The target was the zinc-ribbon 15 domain-containing protein from an Acidobacteriota bacterium.

Target sequence: MFLILGTKFITWGSQKTNETIRCSSCGTLAQFTEKTGMRFITLFFLVPTIPISGKKRMIECPNCKARFQTE

Starting binder sequence: DSMAERIAFIVGEIILILVKSGKYSYQVQKIMVRNFMIMVLKMVKKIGISKRMLRRLSRLAEEMIEVLKEEEPEEDPEIRRLRRELRRKLNQ

Structure prediction before any mutation:
């Protein structure tokens, strides 16, 4: 079982938002972290290799780590 | 060549095409190249790769790294580490 096909969403980026935002999940009011992500095909030992989506932009609450897609 | 080796080589060829295409940002290009090398090293450790195929896969990785240098001449530290490790395995 050396070939296992799957997908994994990979994120990067750490820039803070310009405004403060109230988190709908935990109620915290803070600047959120902007993140960009992309989904990849995983192969051999779950290694992400080839992208299968476009870039997705999101913001992440610094307190509860909830993510909200902005596009 | 085993099935796994053939698939790995095809994946490497696809990644090289994608990296050369200019379709993806430098950050995404780095992720693809880094993860290709990680995949090859895991294959060496867990299932083994013939010396001939390891040489071919390493050549693909070096080509990918050369394309990355066109965007950013300063080599990423993680890619440097992985390239060194791949060269070490090739010389065993």
């Amino acid at each position: 079982m050396f070939l296992i096909l799957g997908t994994k969403f990979i994120t990067w980026g750490s820039q803070k938002t310009n405004e403060t935002i109230r988190c709908s999940s935990c109620g915290t009011l803070a600047q959120f972290t902007e993140k960009t992500g992309m989904r990849f095909i995983t192969l051999f030992f779950l290694v992400p290799t080839i992208p299968i989506s476009g870039k997705k932009r999101m913001i992440e609450c610094p307190n509860c780590k909830a993510r909200f897609q902005t596009e | 060549d085993s099935m796994a080796e053939r698939i790995a080589f095809i994946v490497g060829e696809i990644i090289l095409i994608l990296v050369k295409s200019g379709k993806y940002s430098y950050q995404v290009q780095k992720i693809m190249v880094r993860n290709f090398m990680i995949m090859v090293l895991k294959m060496v450790k867990k299932i083994g790769i013939s010396k001939r195929m390891l040489r071919r896969l390493s050549r693909l990785a070096e080509e990918m790294i050369e394309v990355l240098k066109e965007e950013e001449p300063e080599e990423d530290p993680e890619i440097r580490r992985l390239r060194r490790e791949l060269r070490r395995k090739l010389n065993q």

All structures and binding outcomes described here were computed, not measured in the laboratory.

## Variant 1: Tyr24 and Asn35

For swapping the binder's tyrosine 24 to proline and asparagine 35 to aspartate, the predicted binding call was a large loss. The variant could not be placed reliably on the target. Tyr24, in a loop, had rested against target Pro51, while Asn35, in helix 2, had touched target Val47 and hydrogen-bonded to the Pro48 backbone. Proline lacks an aromatic ring and aspartate cannot donate that bond, so either swap could have been responsible.

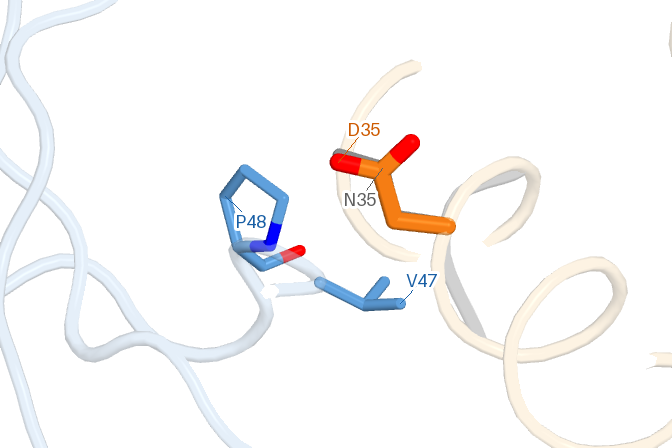
Asparagine 35 to aspartate, laid onto the earlier pose near target Val47 and Pro48, with the old side chain gray, the new one orange and target residues blue. Each close-up shows one of several predicted models, with close polar atoms joined by dashes; the text counts only contacts that most of the models share.

## Variant 2: Ile47

Swapping isoleucine 47 to methionine left the direction of predicted binding flat. In helix 2, isoleucine had only grazed target Phe45, whereas the longer methionine settled against it. Binder Asn35 meanwhile lost contact with target Val47, perhaps offsetting any benefit. The swap was not kept.

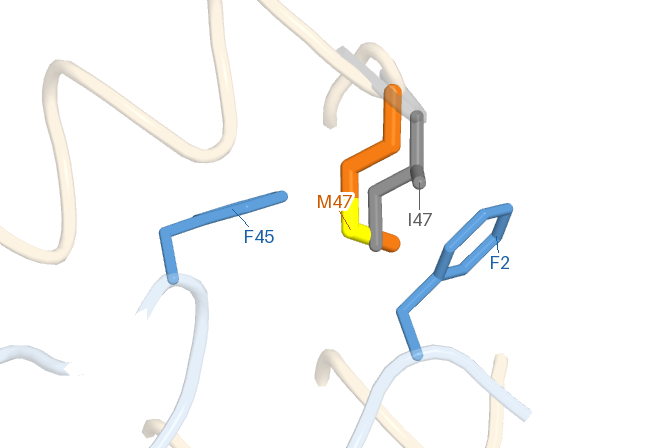
Isoleucine 47 to methionine, with target Phe2 and Phe45.

## Variant 3: Ala8 and Ser25

With alanine 8 to histidine and serine 25 to alanine, the computed verdict was strongly unfavorable. No dependable complex emerged. Ala8, in helix 1, had brushed target Phe44, and Ser25, in the loop, had brushed target Lys55. Histidine may have crowded the phenylalanine, or the serine hydroxyl may have mattered; the pair could not be separated.

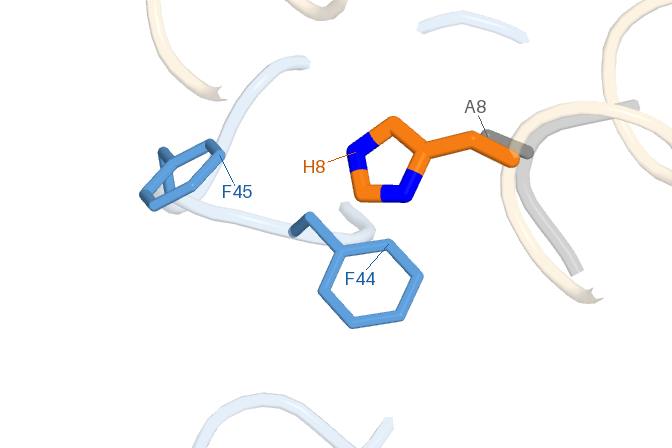
Alanine 8 to histidine, with target Phe44 and Phe45.

## Variant 4: Lys42

For lysine 42 to tryptophan, predicted affinity fell relative to the best design so far. The lysine, in helix 2, had lain against target Phe45, but tryptophan met target Phe44 and Leu46 instead. Binder Lys46 also lost target Phe45, and binder Asn35 lost target Val47. The rigid ring apparently disturbed a fit that suited lysine's flexible carbon chain.

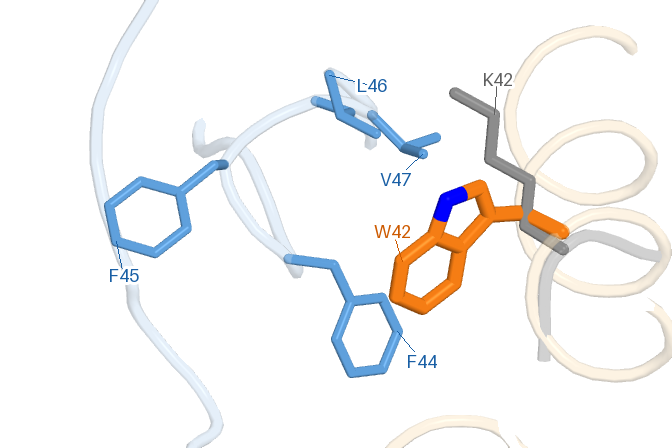
Lysine 42 to tryptophan, with target Phe44, Phe45, Leu46 and Val47.

## Variant 5: Ile31

The modelled call for isoleucine 31 to asparagine was a large loss. Ile31 had reached from helix 2 to target Trp12 and Phe40, and without it no convincing binding arrangement was found. A polar amide gives up water to enter such an aromatic patch and gains little in return, which probably explained the result.

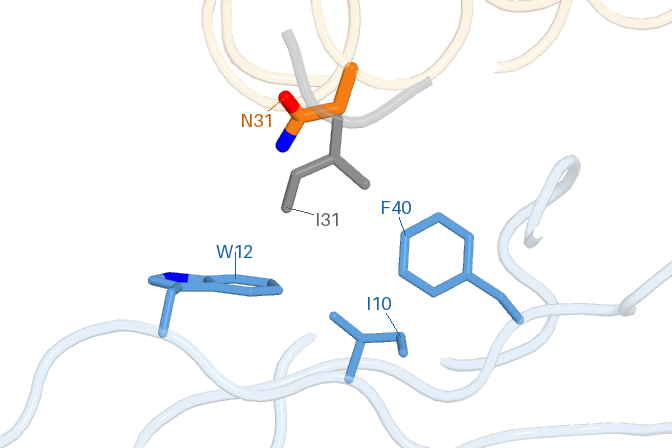
Isoleucine 31 to asparagine, with target Ile10, Trp12 and Phe40.

## Variant 6: Met39

Swapping methionine 39 to alanine sent predicted binding downward. This helix 2 position still touched target Phe44 and Val47, but helix 1 contacts shifted: binder Ala8 replaced Ala4 against target Phe44, and binder Val11 lost target Thr49. Alanine probably filled too little of the space between the proteins.

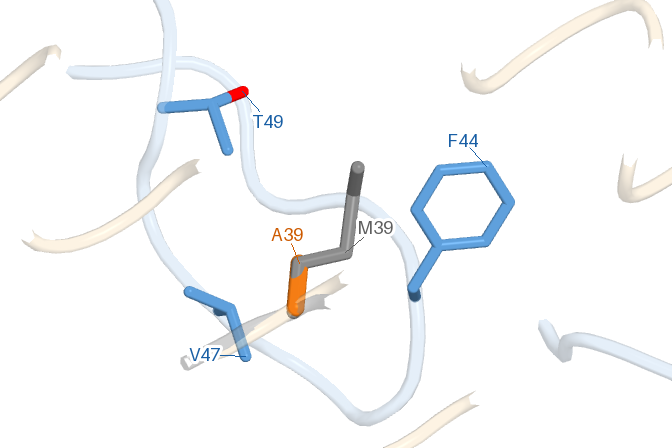
Methionine 39 to alanine, with target Phe44, Val47 and Thr49.

## Variant 7: Ser25 and Ile47

For serine 25 to aspartate with isoleucine 47 to methionine, the computed verdict was favorable. Where serine had hardly reached target Lys55, the negatively charged aspartate formed a salt bridge. Binder Met47 again lay against target Phe45, and binder Tyr24 gained target Met38. Because methionine alone had been neutral, the salt bridge was the likelier cause, although aspartate was never tested alone. Both swaps were carried forward in the new best design so far.

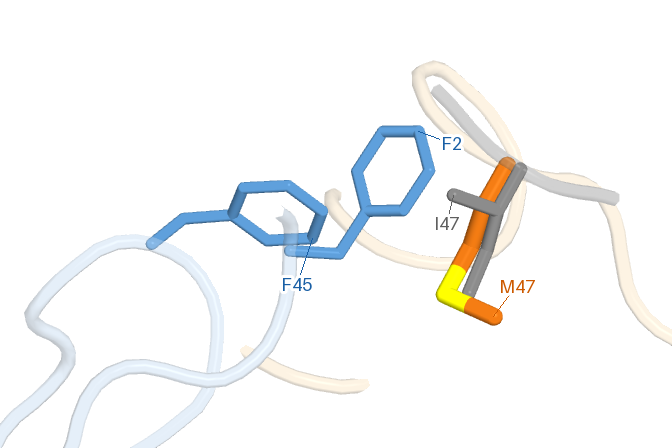
Isoleucine 47 to methionine, with target Phe2 and Phe45.

## Variant 8: Gln27

With glutamine 27 to glutamate, expected affinity stayed level with the best design so far. Glutamine, in helix 2, had leaned on target Trp12, while the similarly shaped glutamate only skimmed it. That contact seemed to tolerate some loosening, and the swap was set aside.

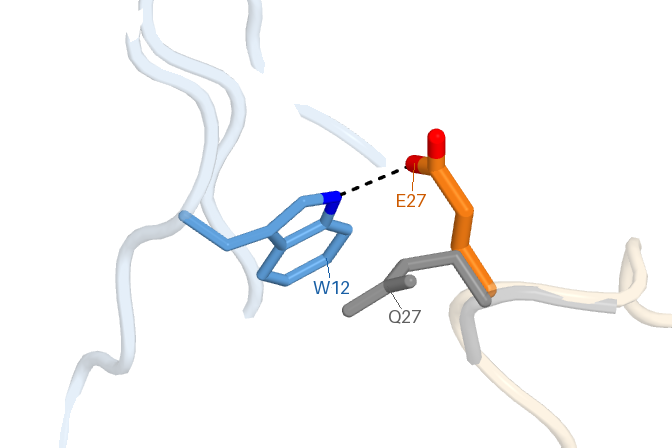
Glutamine 27 to glutamate, with target Trp12.

## Variant 9: Tyr24 and Asn35

The predicted call for tyrosine 24 to valine with asparagine 35 to tryptophan was a large loss. The complex could no longer be modelled with confidence. Valine offered less reach than the tyrosine that had spanned target Met38 and Pro51. Tryptophan put a bulky ring where asparagine had bonded to the target's Pro48 backbone. As in variant 1, neither swap could be blamed individually.

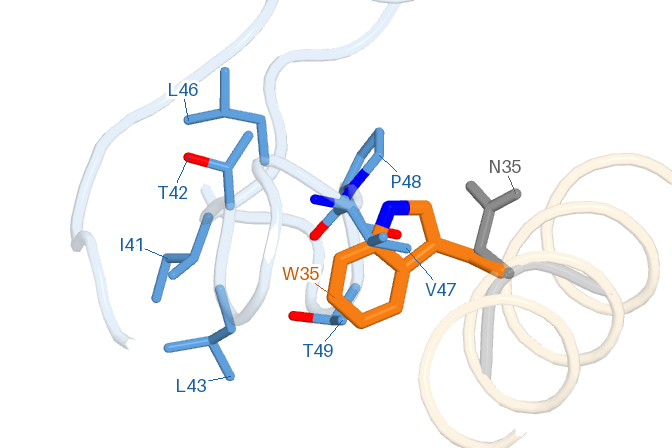
Asparagine 35 to tryptophan, laid onto the earlier pose, with target Ile41, Thr42, Leu43, Leu46, Val47, Pro48 and Thr49.

## Variant 10: Met39 and Ser58

Swapping methionine 39 to alanine and serine 58 to methionine moved computed binding downward. Position 58, in helix 3, had no lasting target contact before or after. Ala39 kept target Phe44 and Val47, which binder Ala8 and Lys42 respectively now also touched, but binder Val11 again lost target Thr49. The resemblance to variant 6 pointed to the alanine as the cause.

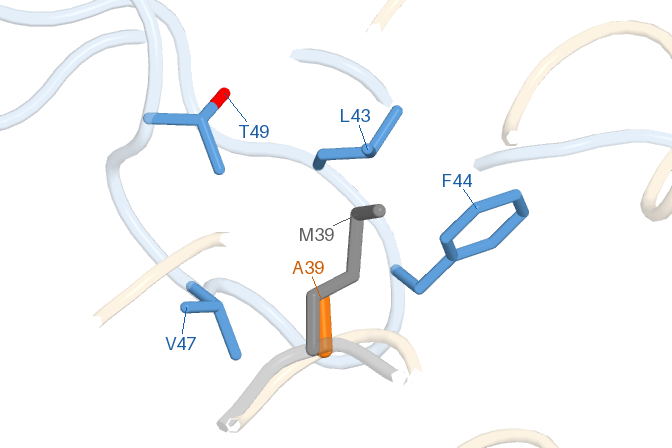
Methionine 39 to alanine, with target Leu43, Phe44, Val47 and Thr49.

## Variant 11: Met39 and Met43

For methionine 39 to tryptophan with methionine 43 to tryptophan, both in helix 2, the modelled verdict was unfavorable. Trp39 kept target Val47, reached Leu43 and Phe45, and traded its nonpolar contact with Phe44 for a hydrogen bond to that residue's backbone. Trp43 added target Met1 to its Phe44 and Phe45 contacts. However, binder Ala4 and Ile7 lost target Phe44, and binder Val11 lost target Thr49. The combined bulk may have pushed the target away from helix 1.

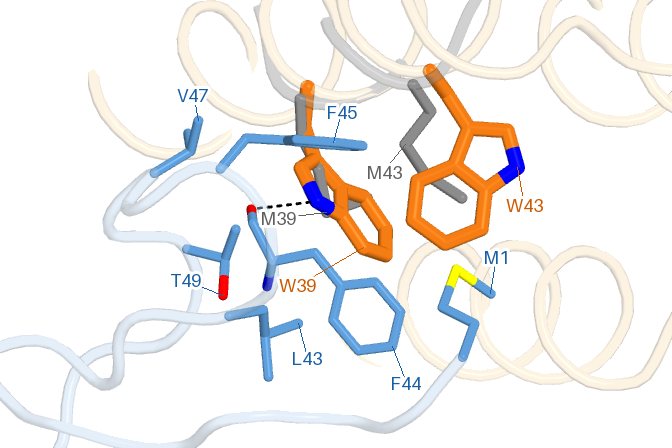
Methionine 39 to tryptophan and methionine 43 to tryptophan, with target Met1, Leu43, Phe44, Phe45, Val47 and Thr49.

## Variant 12: Gln27 and Pro77

With glutamine 27 to glutamate and proline 77 to glutamate, predicted affinity held level. This time Glu27 stayed against target Trp12, and binder Asn35 gained a nonpolar contact with target Pro48. Position 77, in helix 4, made no persistent target contact in either form. Position 27 again seemed to tolerate a charge, and neither swap was kept.

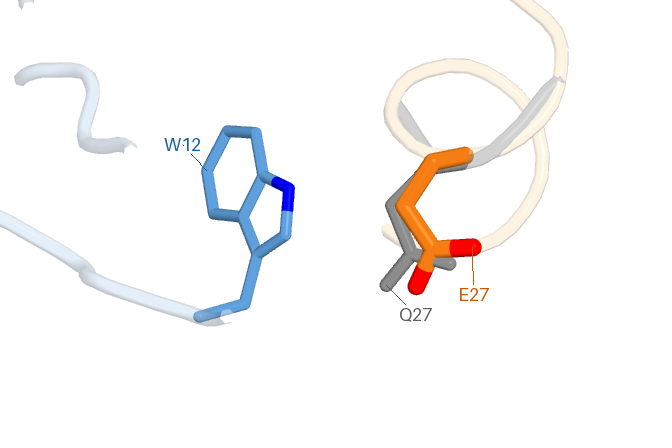
Glutamine 27 to glutamate, with target Trp12.

## Variant 13: Met39

The computed call for methionine 39 to valine was essentially no change. Valine retained target Val47 and exchanged Phe44 for Leu43, while binder Ile7 gained target Leu3. Unlike alanine, it left binder Val11 against target Thr49, suggesting that a medium-sized nonpolar side chain sufficed. Methionine was retained.

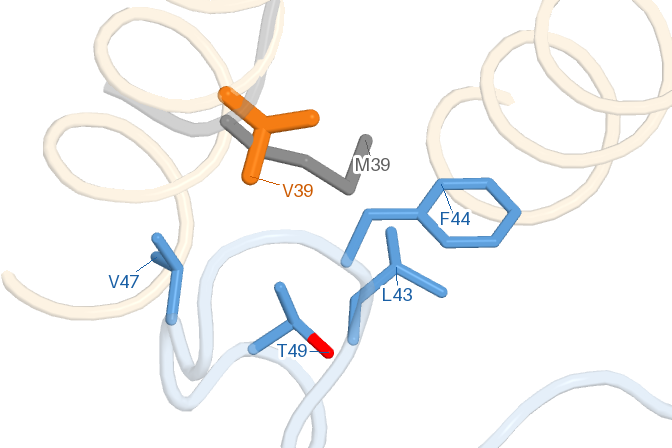
Methionine 39 to valine, with target Leu43, Phe44, Val47 and Thr49.

## Variant 14: Tyr24

Swapping tyrosine 24 to isoleucine turned predicted binding downward. Tyrosine had covered target Met38 and Pro51, but isoleucine held no stable target contact. This isolated swap suggested that nonpolar character was not enough: the loop position seemed to need the reach and flat face of a ring, which stacks well on proline.

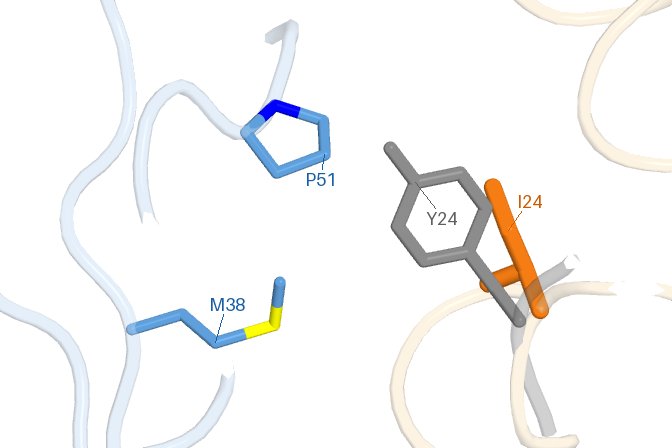
Tyrosine 24 to isoleucine, with target Met38 and Pro51.

## Variant 15: Tyr24 and Gln27

For tyrosine 24 to leucine with glutamine 27 to leucine, the modelled verdict was unfavorable. Leu24 lost target Met38 and scarcely reached Pro51, while Leu27 preserved the contact with target Trp12. New contacts from binder Asn35 to target Pro48 and binder Lys42 to target Val47 did not compensate. Losing the ring was the likelier cause, though neither leucine was tested alone.

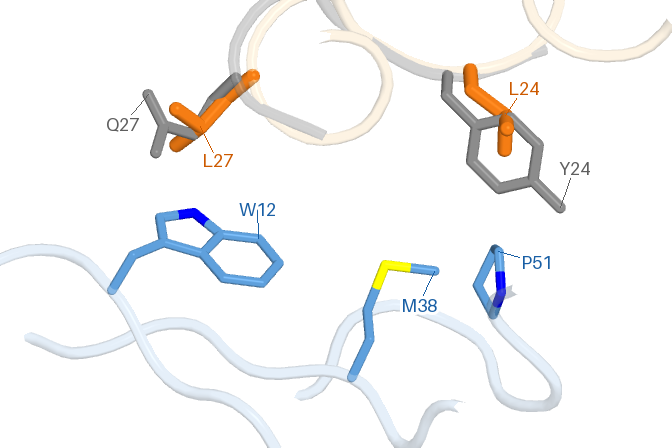
Tyrosine 24 to leucine and glutamine 27 to leucine, with target Trp12, Met38 and Pro51.

## Variant 16: Val11

With valine 11 to glutamate, predicted affinity rose above that of the best design so far. Valine, in helix 1, had made nonpolar contacts with target Leu43 and Thr49. Glutamate kept Leu43 and hydrogen-bonded to Thr49. Binder Ala8 gained target Phe44 and binder Ile15 gained target Thr49 and Ile50, although binder Met43 lost target Phe44. Giving the threonine a polar partner probably seated helix 1 better, and the swap was kept.

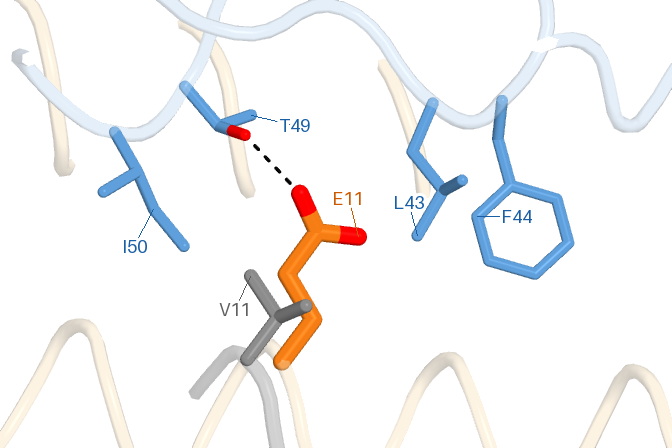
Valine 11 to glutamate, with target Leu43, Phe44, Thr49 and Ile50.

## What the predictions favored

Variant 16 was the best design overall, carrying valine 11 to glutamate, serine 25 to aspartate and isoleucine 47 to methionine. Its interface was modelled confidently, and its predicted binding was far better than the starting design's.

Final binder sequence: DSMAERIAFIEGEIILILVKSGKYDYQVQKIMVRNFMIMVLKMVKKMGISKRMLRRLSRLAEEMIEVLKEEEPEEDPEIRRLRRELRRKLNQ

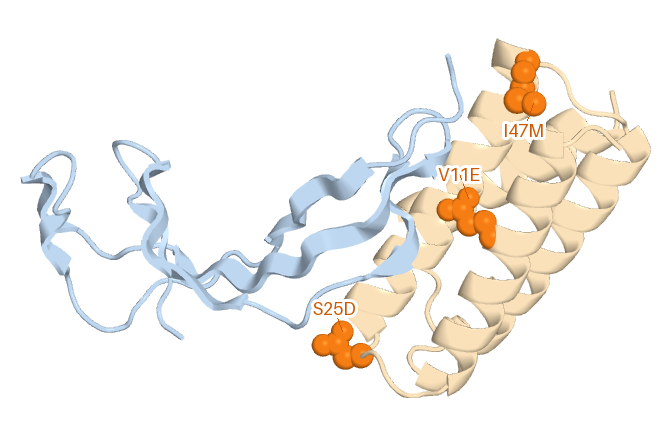
The final complex, with the target pale blue, the binder pale orange and side chains that differ from the start shown as orange spheres.

The predictions favored a largely nonpolar face on the binder's first two helices. Hydrophobic Ile31 met target Ile10, Trp12 and Phe40, and a medium-sized residue at binder position 39, methionine or valine, met target Val47. The flexible binder residues Lys42, Met43, Lys46 and Met47 surrounded target Phe45, while binder Ala4, Ile7 and Ala8 bordered target Phe44. In the binder's loop, tyrosine was preferred at position 24, against target Pro51.

Polar groups were favored where they had partners: binder Glu11 with target Thr49, and binder Asp25 with target Lys55. Binder Asn35, bonded to the target's Pro48 backbone, also seemed worth preserving, although it was never changed alone. Binder position 27 tolerated glutamine or glutamate.

The predictions argued against a polar residue at binder position 31, alanine at 39, aliphatic replacements for Tyr24, and tryptophan at 42 or at 39 and 43 together, where extra bulk came at the cost of neighboring contacts.